Biochemist: The target is a Fur family transcriptional regulator from Thermoanaerobacterium: MIELENASLQNLVDFLKKTGVKITLTRLILLKTFTNNPDVHFDFNSLLSIVRKEDSNYGIATLYRNLDMLIEKNIISVNTIDNVKYYELITPQKGSIHIHLICKHCKNVEEYSGYEIIQFLNLIKDKYGFDINYGSINVYGICKKCREKAKE

The starting antibody Fv, numbered sequentially along each chain, is: VH: QVQLVQSGAEVKKPGASVKVSCKGSGYTFKKSTIHWVRQAPGQRLEWIGEIIPLVGLTYYNQKFKGRVTLTVDISASTAYMELSSLRSEDTAVYYCAREDMEDDYPDDIDVWGQGTLVTVSS VL: DVVMTQSPLSLPVTPGEPASISCRSSQSLQGSDDDTALNWYLQKPGQSPQLLIYGASYRASGVPDRFSGSGSGTDFTLKISRVEAEDVGVYYCMQSLSEPYTFGQGTKVEIK

Predicted structure:
């Protein structure tokens, strides 16, 4: 397993090449999309629209195959929110637990990465002896913009 | 038809630099990778490196230890290889070659330029 | 680096007879998509290399069907079922699995 301390396009392409994956045009376009948008949570249709700006003939089946490969290689993760799959780049800055603040009103998703989460994870480890490797936490609420709009 | 046309032969002194050009035609330049390979007299072919024009990523054979620089000009459909700190053992024919990046059935390096003789002599 | 070893290095042939060239790699050339990262090239005298076989066994466009490639893992063979005069030159195998890409020593095929 490669250490992805820097999820730059070059490092990801290096990793794929070393594991025997051919770097095709459609795979390169998809990698570039994620590395240019490291904090974005894409649904399938938004991804398809973006990659088709680079290659108008980008196929639906090809996109699914490329996403599956990137998930298998631990380059991206998938999270299901309201029965919709969202894909995002795995970066070292996000740590082992991904925390998403999801607005029920506007559906905006924010990443939370406060040091308080590390303390909470250590409490879980100490109290339950649970060795946390990987996970995702979805926190649902109403964002500041939507709360301010609701006062009207 | 797919073609790669290289710049002409060069004669250089040790310590100098050479820049070889490679113009592609008959295909979409950014949809391919350009490789550089050399062949010294009587020797096997030796891979120098590659450049992916769409994103400008380069990969080099470590044997050349930073003496080689690969670049592209996409608007001119032209790739360049610059080799610095030339030595007499760098005397060789230098080739550019194309790898198609299509998803279906990976063709490897399929089309080669005509070669550029670089002679390094004191 | 993956070492590519060809044999024989010199192959005098009689036109109309079969010819066979062996290539061995220091590690498996099997890729992730069931592809084998081995190519065969012919460099005719005074010319640049031309692709004959890719993926160990697939003929490139325009290559006569007298040329065939076989093998897997680390052992590969190029066969010419009936050698013709225009088949003279140096034959190279190349691996494209691991950078740097590497070539065999070459097999010089010439008419007896």

Structural biologist: All structures and binding effects here are computed predictions, not experimental measurements.

Biochemist: What happens with heavy L57→D and heavy D103→A?

Structural biologist: Heavy L57, in CDR-H2, rests against the target's helical L9, Q10 and V13, while heavy D103, in CDR-H3, hydrogen-bonds to target T24 and T26. The pair is predicted to destabilize the complex severely. No reliable binding arrangement emerges. A charge on a largely hydrophobic patch and lost hydrogen bonds could both contribute.

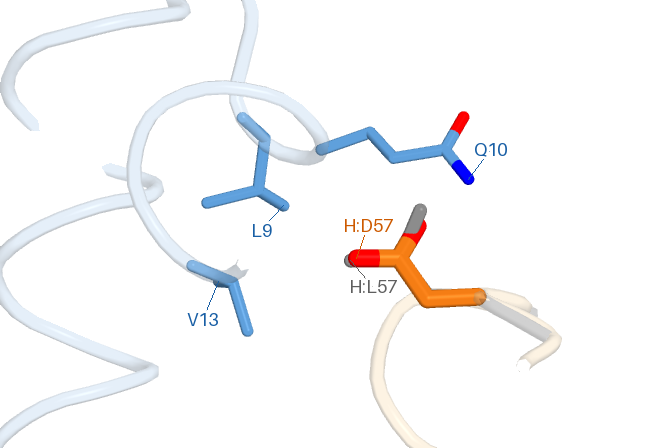
Heavy L57→D is overlaid on the parent's pose near target L9, Q10 and V13, with the old side chain gray, the new orange and target residues blue. In every panel, a dashed line is a polar contact in that particular model; the description keeps to bonds found in a majority of the models.

Biochemist: And heavy L57→I with heavy Y105→E?

Structural biologist: The leucine covers that same patch; heavy Y105 has no lasting target contact. Computed binding is essentially unchanged, so the parent stays. Isoleucine keeps the leucine's partners, probably because it is similarly hydrophobic, and the glutamate finds none.

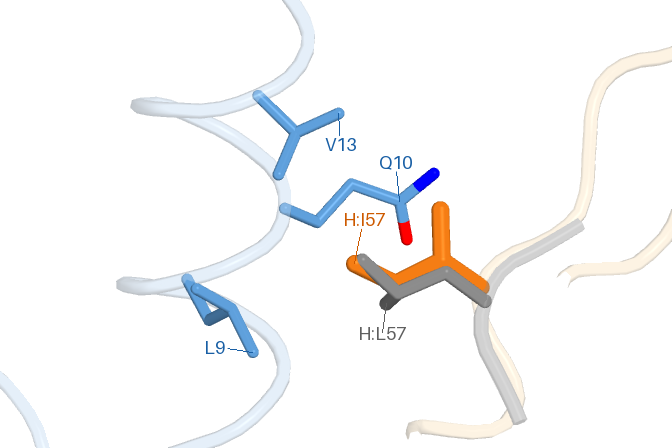
Heavy L57→I is shown beside target L9, Q10 and V13.

Biochemist: What about light E99→D?

Structural biologist: This CDR-L3 glutamate forms a salt bridge with target K17. The mutation is predicted to be tolerated, without gain, and is not kept. Aspartate makes the same bridge, so the shorter reach seems sufficient.

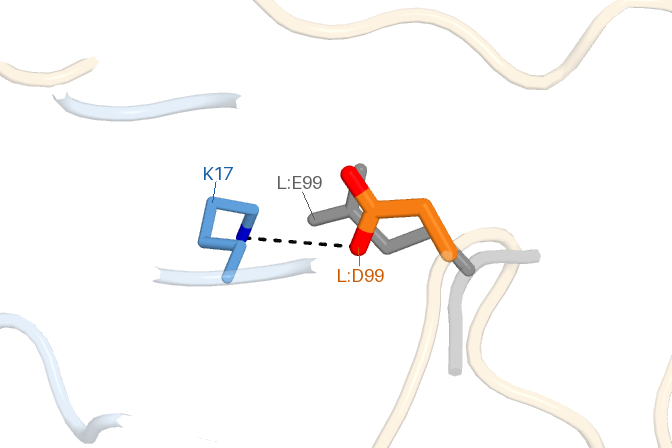
Light E99→D is shown with target K17.

Biochemist: How do heavy T58→S and heavy D103→E fare?

Structural biologist: Heavy T58 grazes target Q10, and heavy D103 bonds to target T24 and T26. The variant comes out level in the prediction. Serine still grazes Q10, while glutamate loses the hydrogen bonds and only brushes T24, suggesting those bonds contribute little.

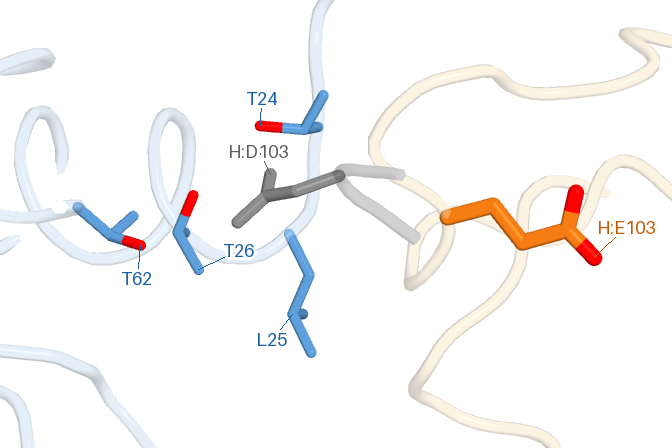
Heavy D103→E appears with target T24, L25, T26 and T62.

Biochemist: And heavy D103→Y alone?

Structural biologist: Again the aspartate's bonds to the target threonines are at stake. Computed binding holds steady. Tyrosine lies against target T26 without them, so this position apparently accepts quite different chemistry.

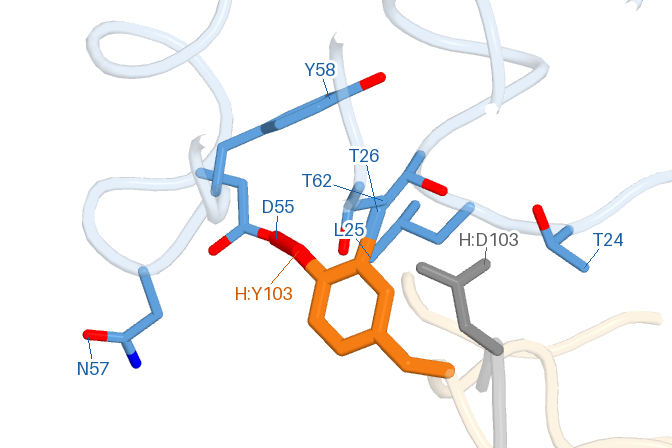
Heavy D103→Y appears among target residues including T24, T26 and T62.

Biochemist: Suppose heavy D103→Y comes with light E99→Q?

Structural biologist: That also alters a salt-bridge partner of target K17. Expected affinity is about the same. Tyrosine only skims target T24 and glutamine skims K17, while heavy D104 gains a salt bridge to target R65, which may offset the lost one.

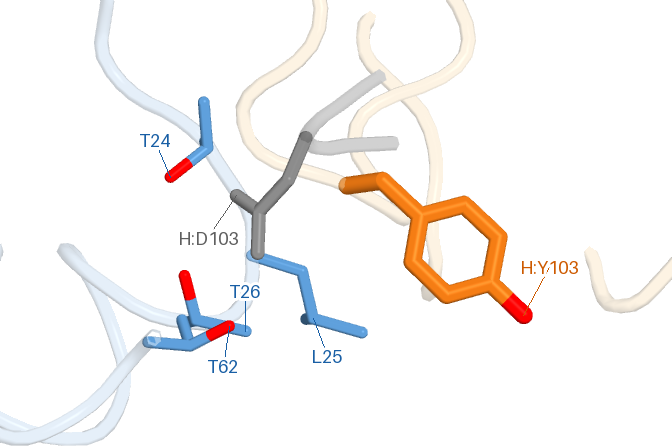
Heavy D103→Y is drawn with target T24, L25, T26 and T62.

Biochemist: What does heavy L57→I with heavy D103→T do?

Structural biologist: The originals contact the target's L9, Q10 and V13 patch and its T24 and T26, respectively. The prediction is a tie, leaving the starting design as parent. Isoleucine preserves the packing; threonine lightly touches target K22 and T24. New links may compensate: heavy Y59 to target Q10, heavy D104 to target R65, and the heavy Y105 backbone to target K22.

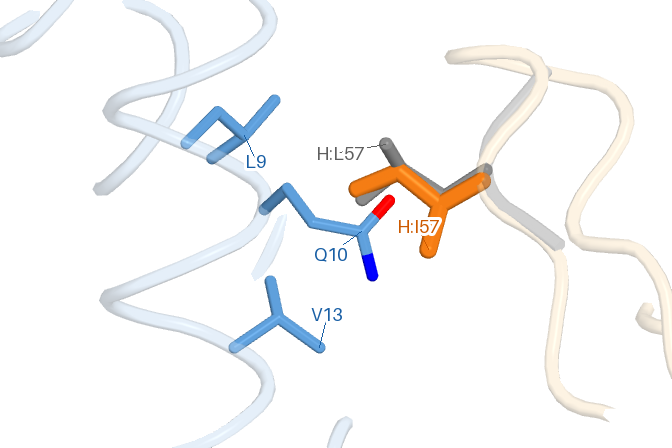
Heavy L57→I is drawn against target L9, Q10 and V13.

Biochemist: How about heavy I52→E and light G31→E?

Structural biologist: Heavy I52 just reaches target L28, and light G31 has no consistent partner. This pair is expected to reduce affinity and is dropped. Heavy E52 presses against target L28, which loses its contact with heavy M101, while light E31 grazes target G20 and K22. A carboxylate beside leucine is plausibly unfavorable, though replacing a flexible glycine could also matter.

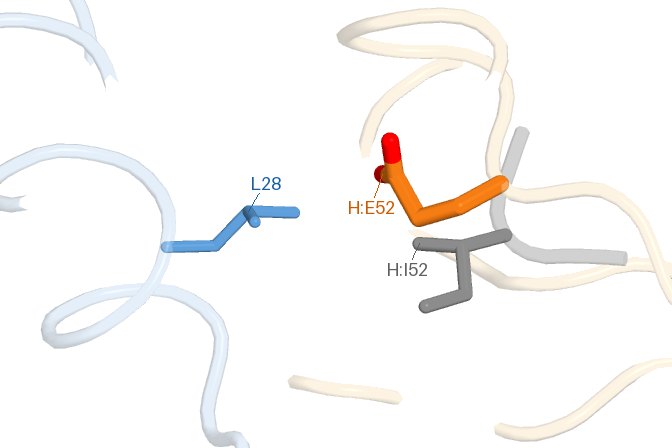
Heavy I52→E is shown next to target L28.

Biochemist: What comes of light S32→Q?

Structural biologist: This CDR-L1 serine hydrogen-bonds to the backbone of target G20, in a loop. Computed binding hardly moves, and the parent stands. Glutamine bonds to the target T19 backbone instead and leans on G20 and V21, apparently an even trade.

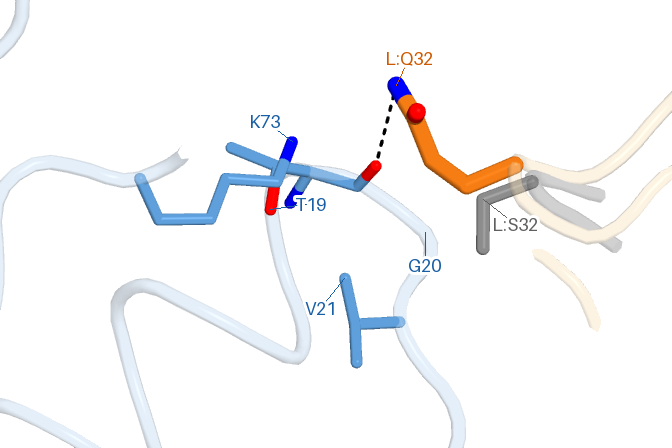
Light S32→Q appears with target T19, G20, V21 and K73.

Biochemist: And light S32→Y?

Structural biologist: It replaces the same serine bonded to target G20. The variant comes out far ahead in the prediction and becomes the parent. Tyrosine makes a backbone-to-backbone hydrogen bond with G20, nestles against target V21, M69, E72 and K73, and hydrogen-bonds to E72. Its broad ring and polar tip probably help by spanning from the loop to a neighboring helix. Elsewhere, hydrogen bonds rearrange: heavy T58 and Y59 engage target Q10 and heavy D104 engages target T26, while heavy Y59 releases target D14 and heavy D103 releases target T24.

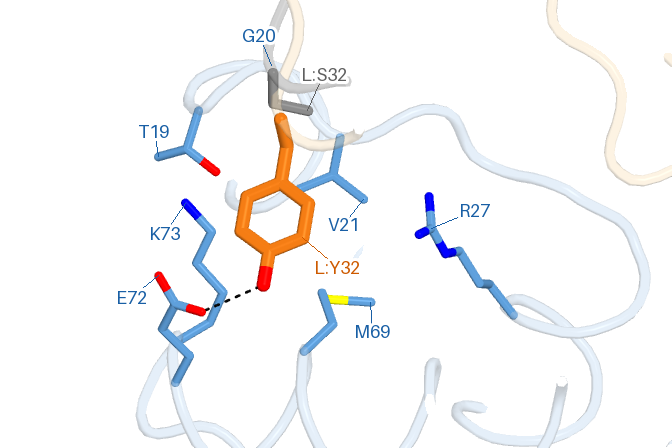
Light S32→Y appears among target residues including G20, V21, M69, E72 and K73.

Biochemist: What does heavy P106→A change?

Structural biologist: The backbone of this CDR-H3 proline hydrogen-bonds to target K22. The mutation is predicted to be neutral and is not retained. Alanine merely brushes K22, so that bond looks dispensable.

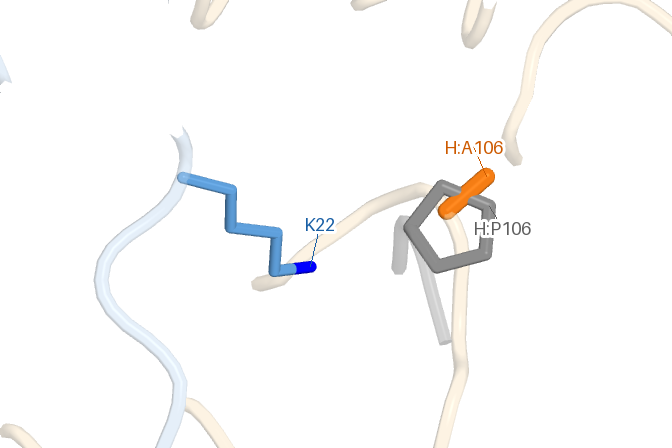
Heavy P106→A is shown beside target K22.

Biochemist: How does the round with heavy D107→N and light Y32→A go?

Structural biologist: Heavy D107 skims target K22; light Y32 spans target G20, V21, M69, E72 and K73. Computed binding goes down, so the parent is unchanged. Asparagine still skims K22. Alanine keeps the G20 backbone bond and V21 contact but loses the helix. The missing ring is the likelier cause, although this round does not separate the mutations.

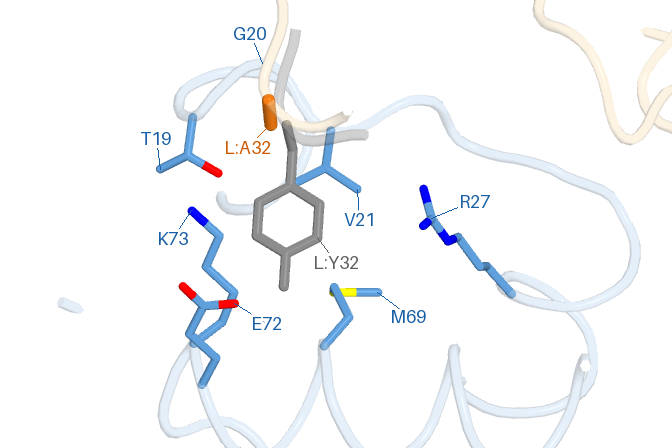
Light Y32→A is drawn with target residues including G20, V21, M69, E72 and K73.

Biochemist: What about heavy L54→F with light E99→D?

Structural biologist: In this parent, heavy L54 of CDR-H2 only grazes target L25 and L28, and light E99 lies against target K17 in a salt bridge. The combination is expected to enhance affinity, and both mutations carry forward. Phenylalanine settles against the target's helical L25, L28 and I29; aspartate keeps the bridge, and heavy Y59 regains its bond to target D14. Fuller hydrophobic coverage is the probable reason, since light E99→D alone is neutral in the starting design, but the phenylalanine is not assessed separately.

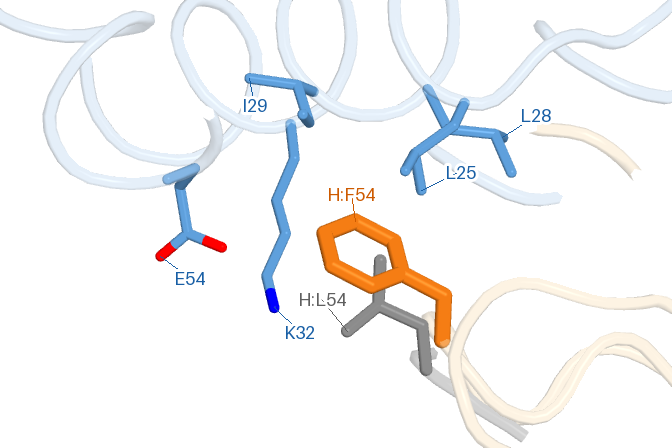
Heavy L54→F is shown with target L25, L28, I29, K32 and E54.

Biochemist: And light Y101→Q?

Structural biologist: This CDR-L3 tyrosine makes no persistent contact with the target. Predicted affinity stays near the parent's. Glutamine makes none either, which probably explains the indifference.

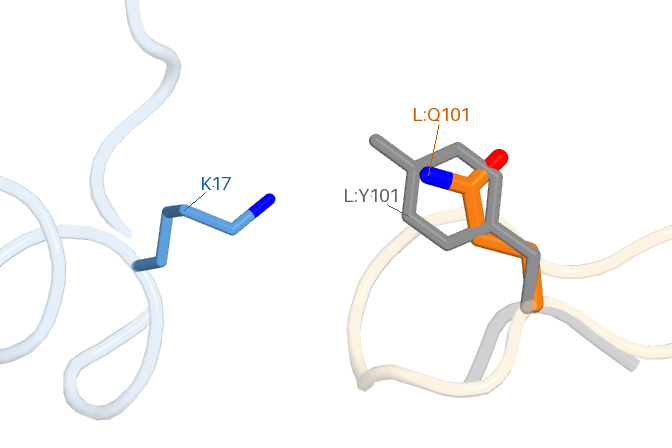
Light Y101→Q is drawn with target K17.

Biochemist: What follows from heavy E99→V and heavy M101→L?

Structural biologist: Both sit in CDR-H3. Heavy E99 lacks a regular target partner, while heavy M101 touches target T24, L25 and L28 and bonds backbone-to-backbone with L25. The pair is predicted to be tolerated but is not adopted. Valine remains unengaged, and leucine retains only the packing and bond with L25. That backbone bond may matter more than the methionine's reach.

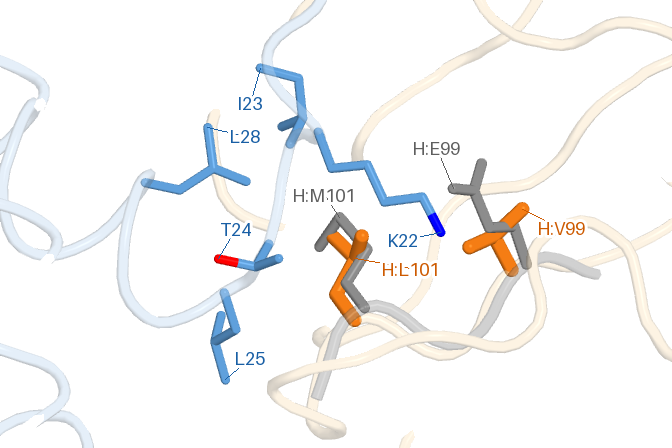
Heavy M101→L and heavy E99→V appear with target K22, I23, T24, L25 and L28.

Biochemist: How does heavy L57→I do by itself?

Structural biologist: The leucine now rests on target Q10 and V13. The variant ties with the parent in the prediction. Isoleucine touches the same residues, suggesting either branching pattern fits.

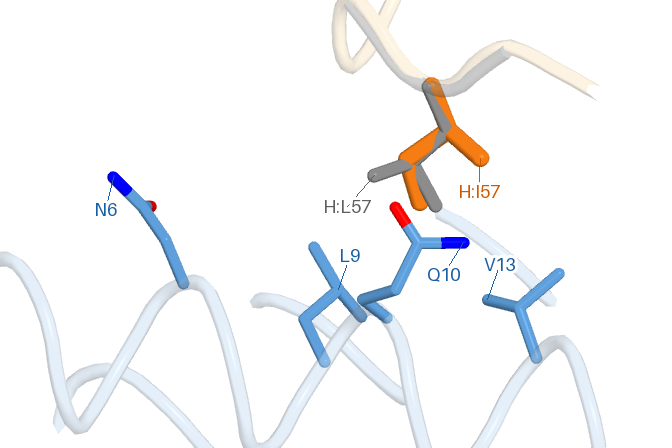
Heavy L57→I appears with target N6, L9, Q10 and V13.

Biochemist: And light Y101→W?

Structural biologist: The tyrosine still has no stable target contact. Computed binding is effectively the same. Even the larger tryptophan gains none, so this position seems peripheral.

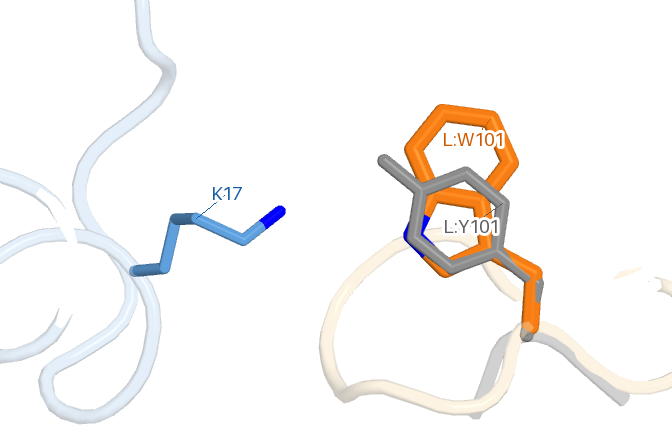
Light Y101→W is shown with target K17.

Biochemist: Which design leads overall?

Structural biologist: The one carrying light S32→Y, heavy L54→F and light E99→D comes out far ahead of the start in the prediction, with moderate confidence in its modelled interface: VH: QVQLVQSGAEVKKPGASVKVSCKGSGYTFKKSTIHWVRQAPGQRLEWIGEIIPFVGLTYYNQKFKGRVTLTVDISASTAYMELSSLRSEDTAVYYCAREDMEDDYPDDIDVWGQGTLVTVSS VL: DVVMTQSPLSLPVTPGEPASISCRSSQSLQGYDDDTALNWYLQKPGQSPQLLIYGASYRASGVPDRFSGSGSGTDFTLKISRVEAEDVGVYYCMQSLSDPYTFGQGTKVEIK

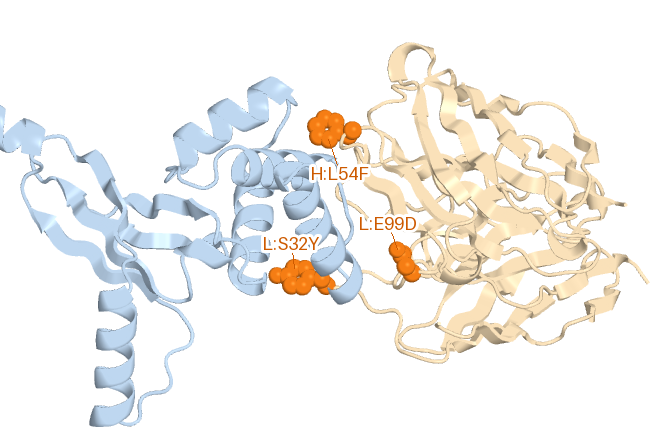
The whole final complex shows the target in pale blue and the binder in pale orange, with side chains that differ from the start as orange spheres.

Biochemist: So what does this target want from a binder?

Structural biologist: The predictions most clearly favor tyrosine at light 32, reaching from target G20 and V21 to M69, E72 and K73; serine, glutamine and alanine do not make that connection. They also favor hydrophobic cover on the target's helices: probably an aromatic at heavy 54 against L25, L28 and I29, and leucine or isoleucine at heavy 57 against Q10 and V13. Methionine or leucine at heavy 101 preserves the backbone bond to target L25.

Around these, acidic residues meet the target's positive charges: heavy E50 and light D99 pair with target K17, light D33 with target R27, and heavy D108 with target K22. Of those, only light 99 is varied, and it accepts either acid, or glutamine in one combination. Heavy 103 and light 101 also allow varied side chains. The predictions argue against trimming the light 32 ring or placing carboxylates at heavy 52 or 57, beside hydrophobic target surfaces, though each warning rests on paired mutations.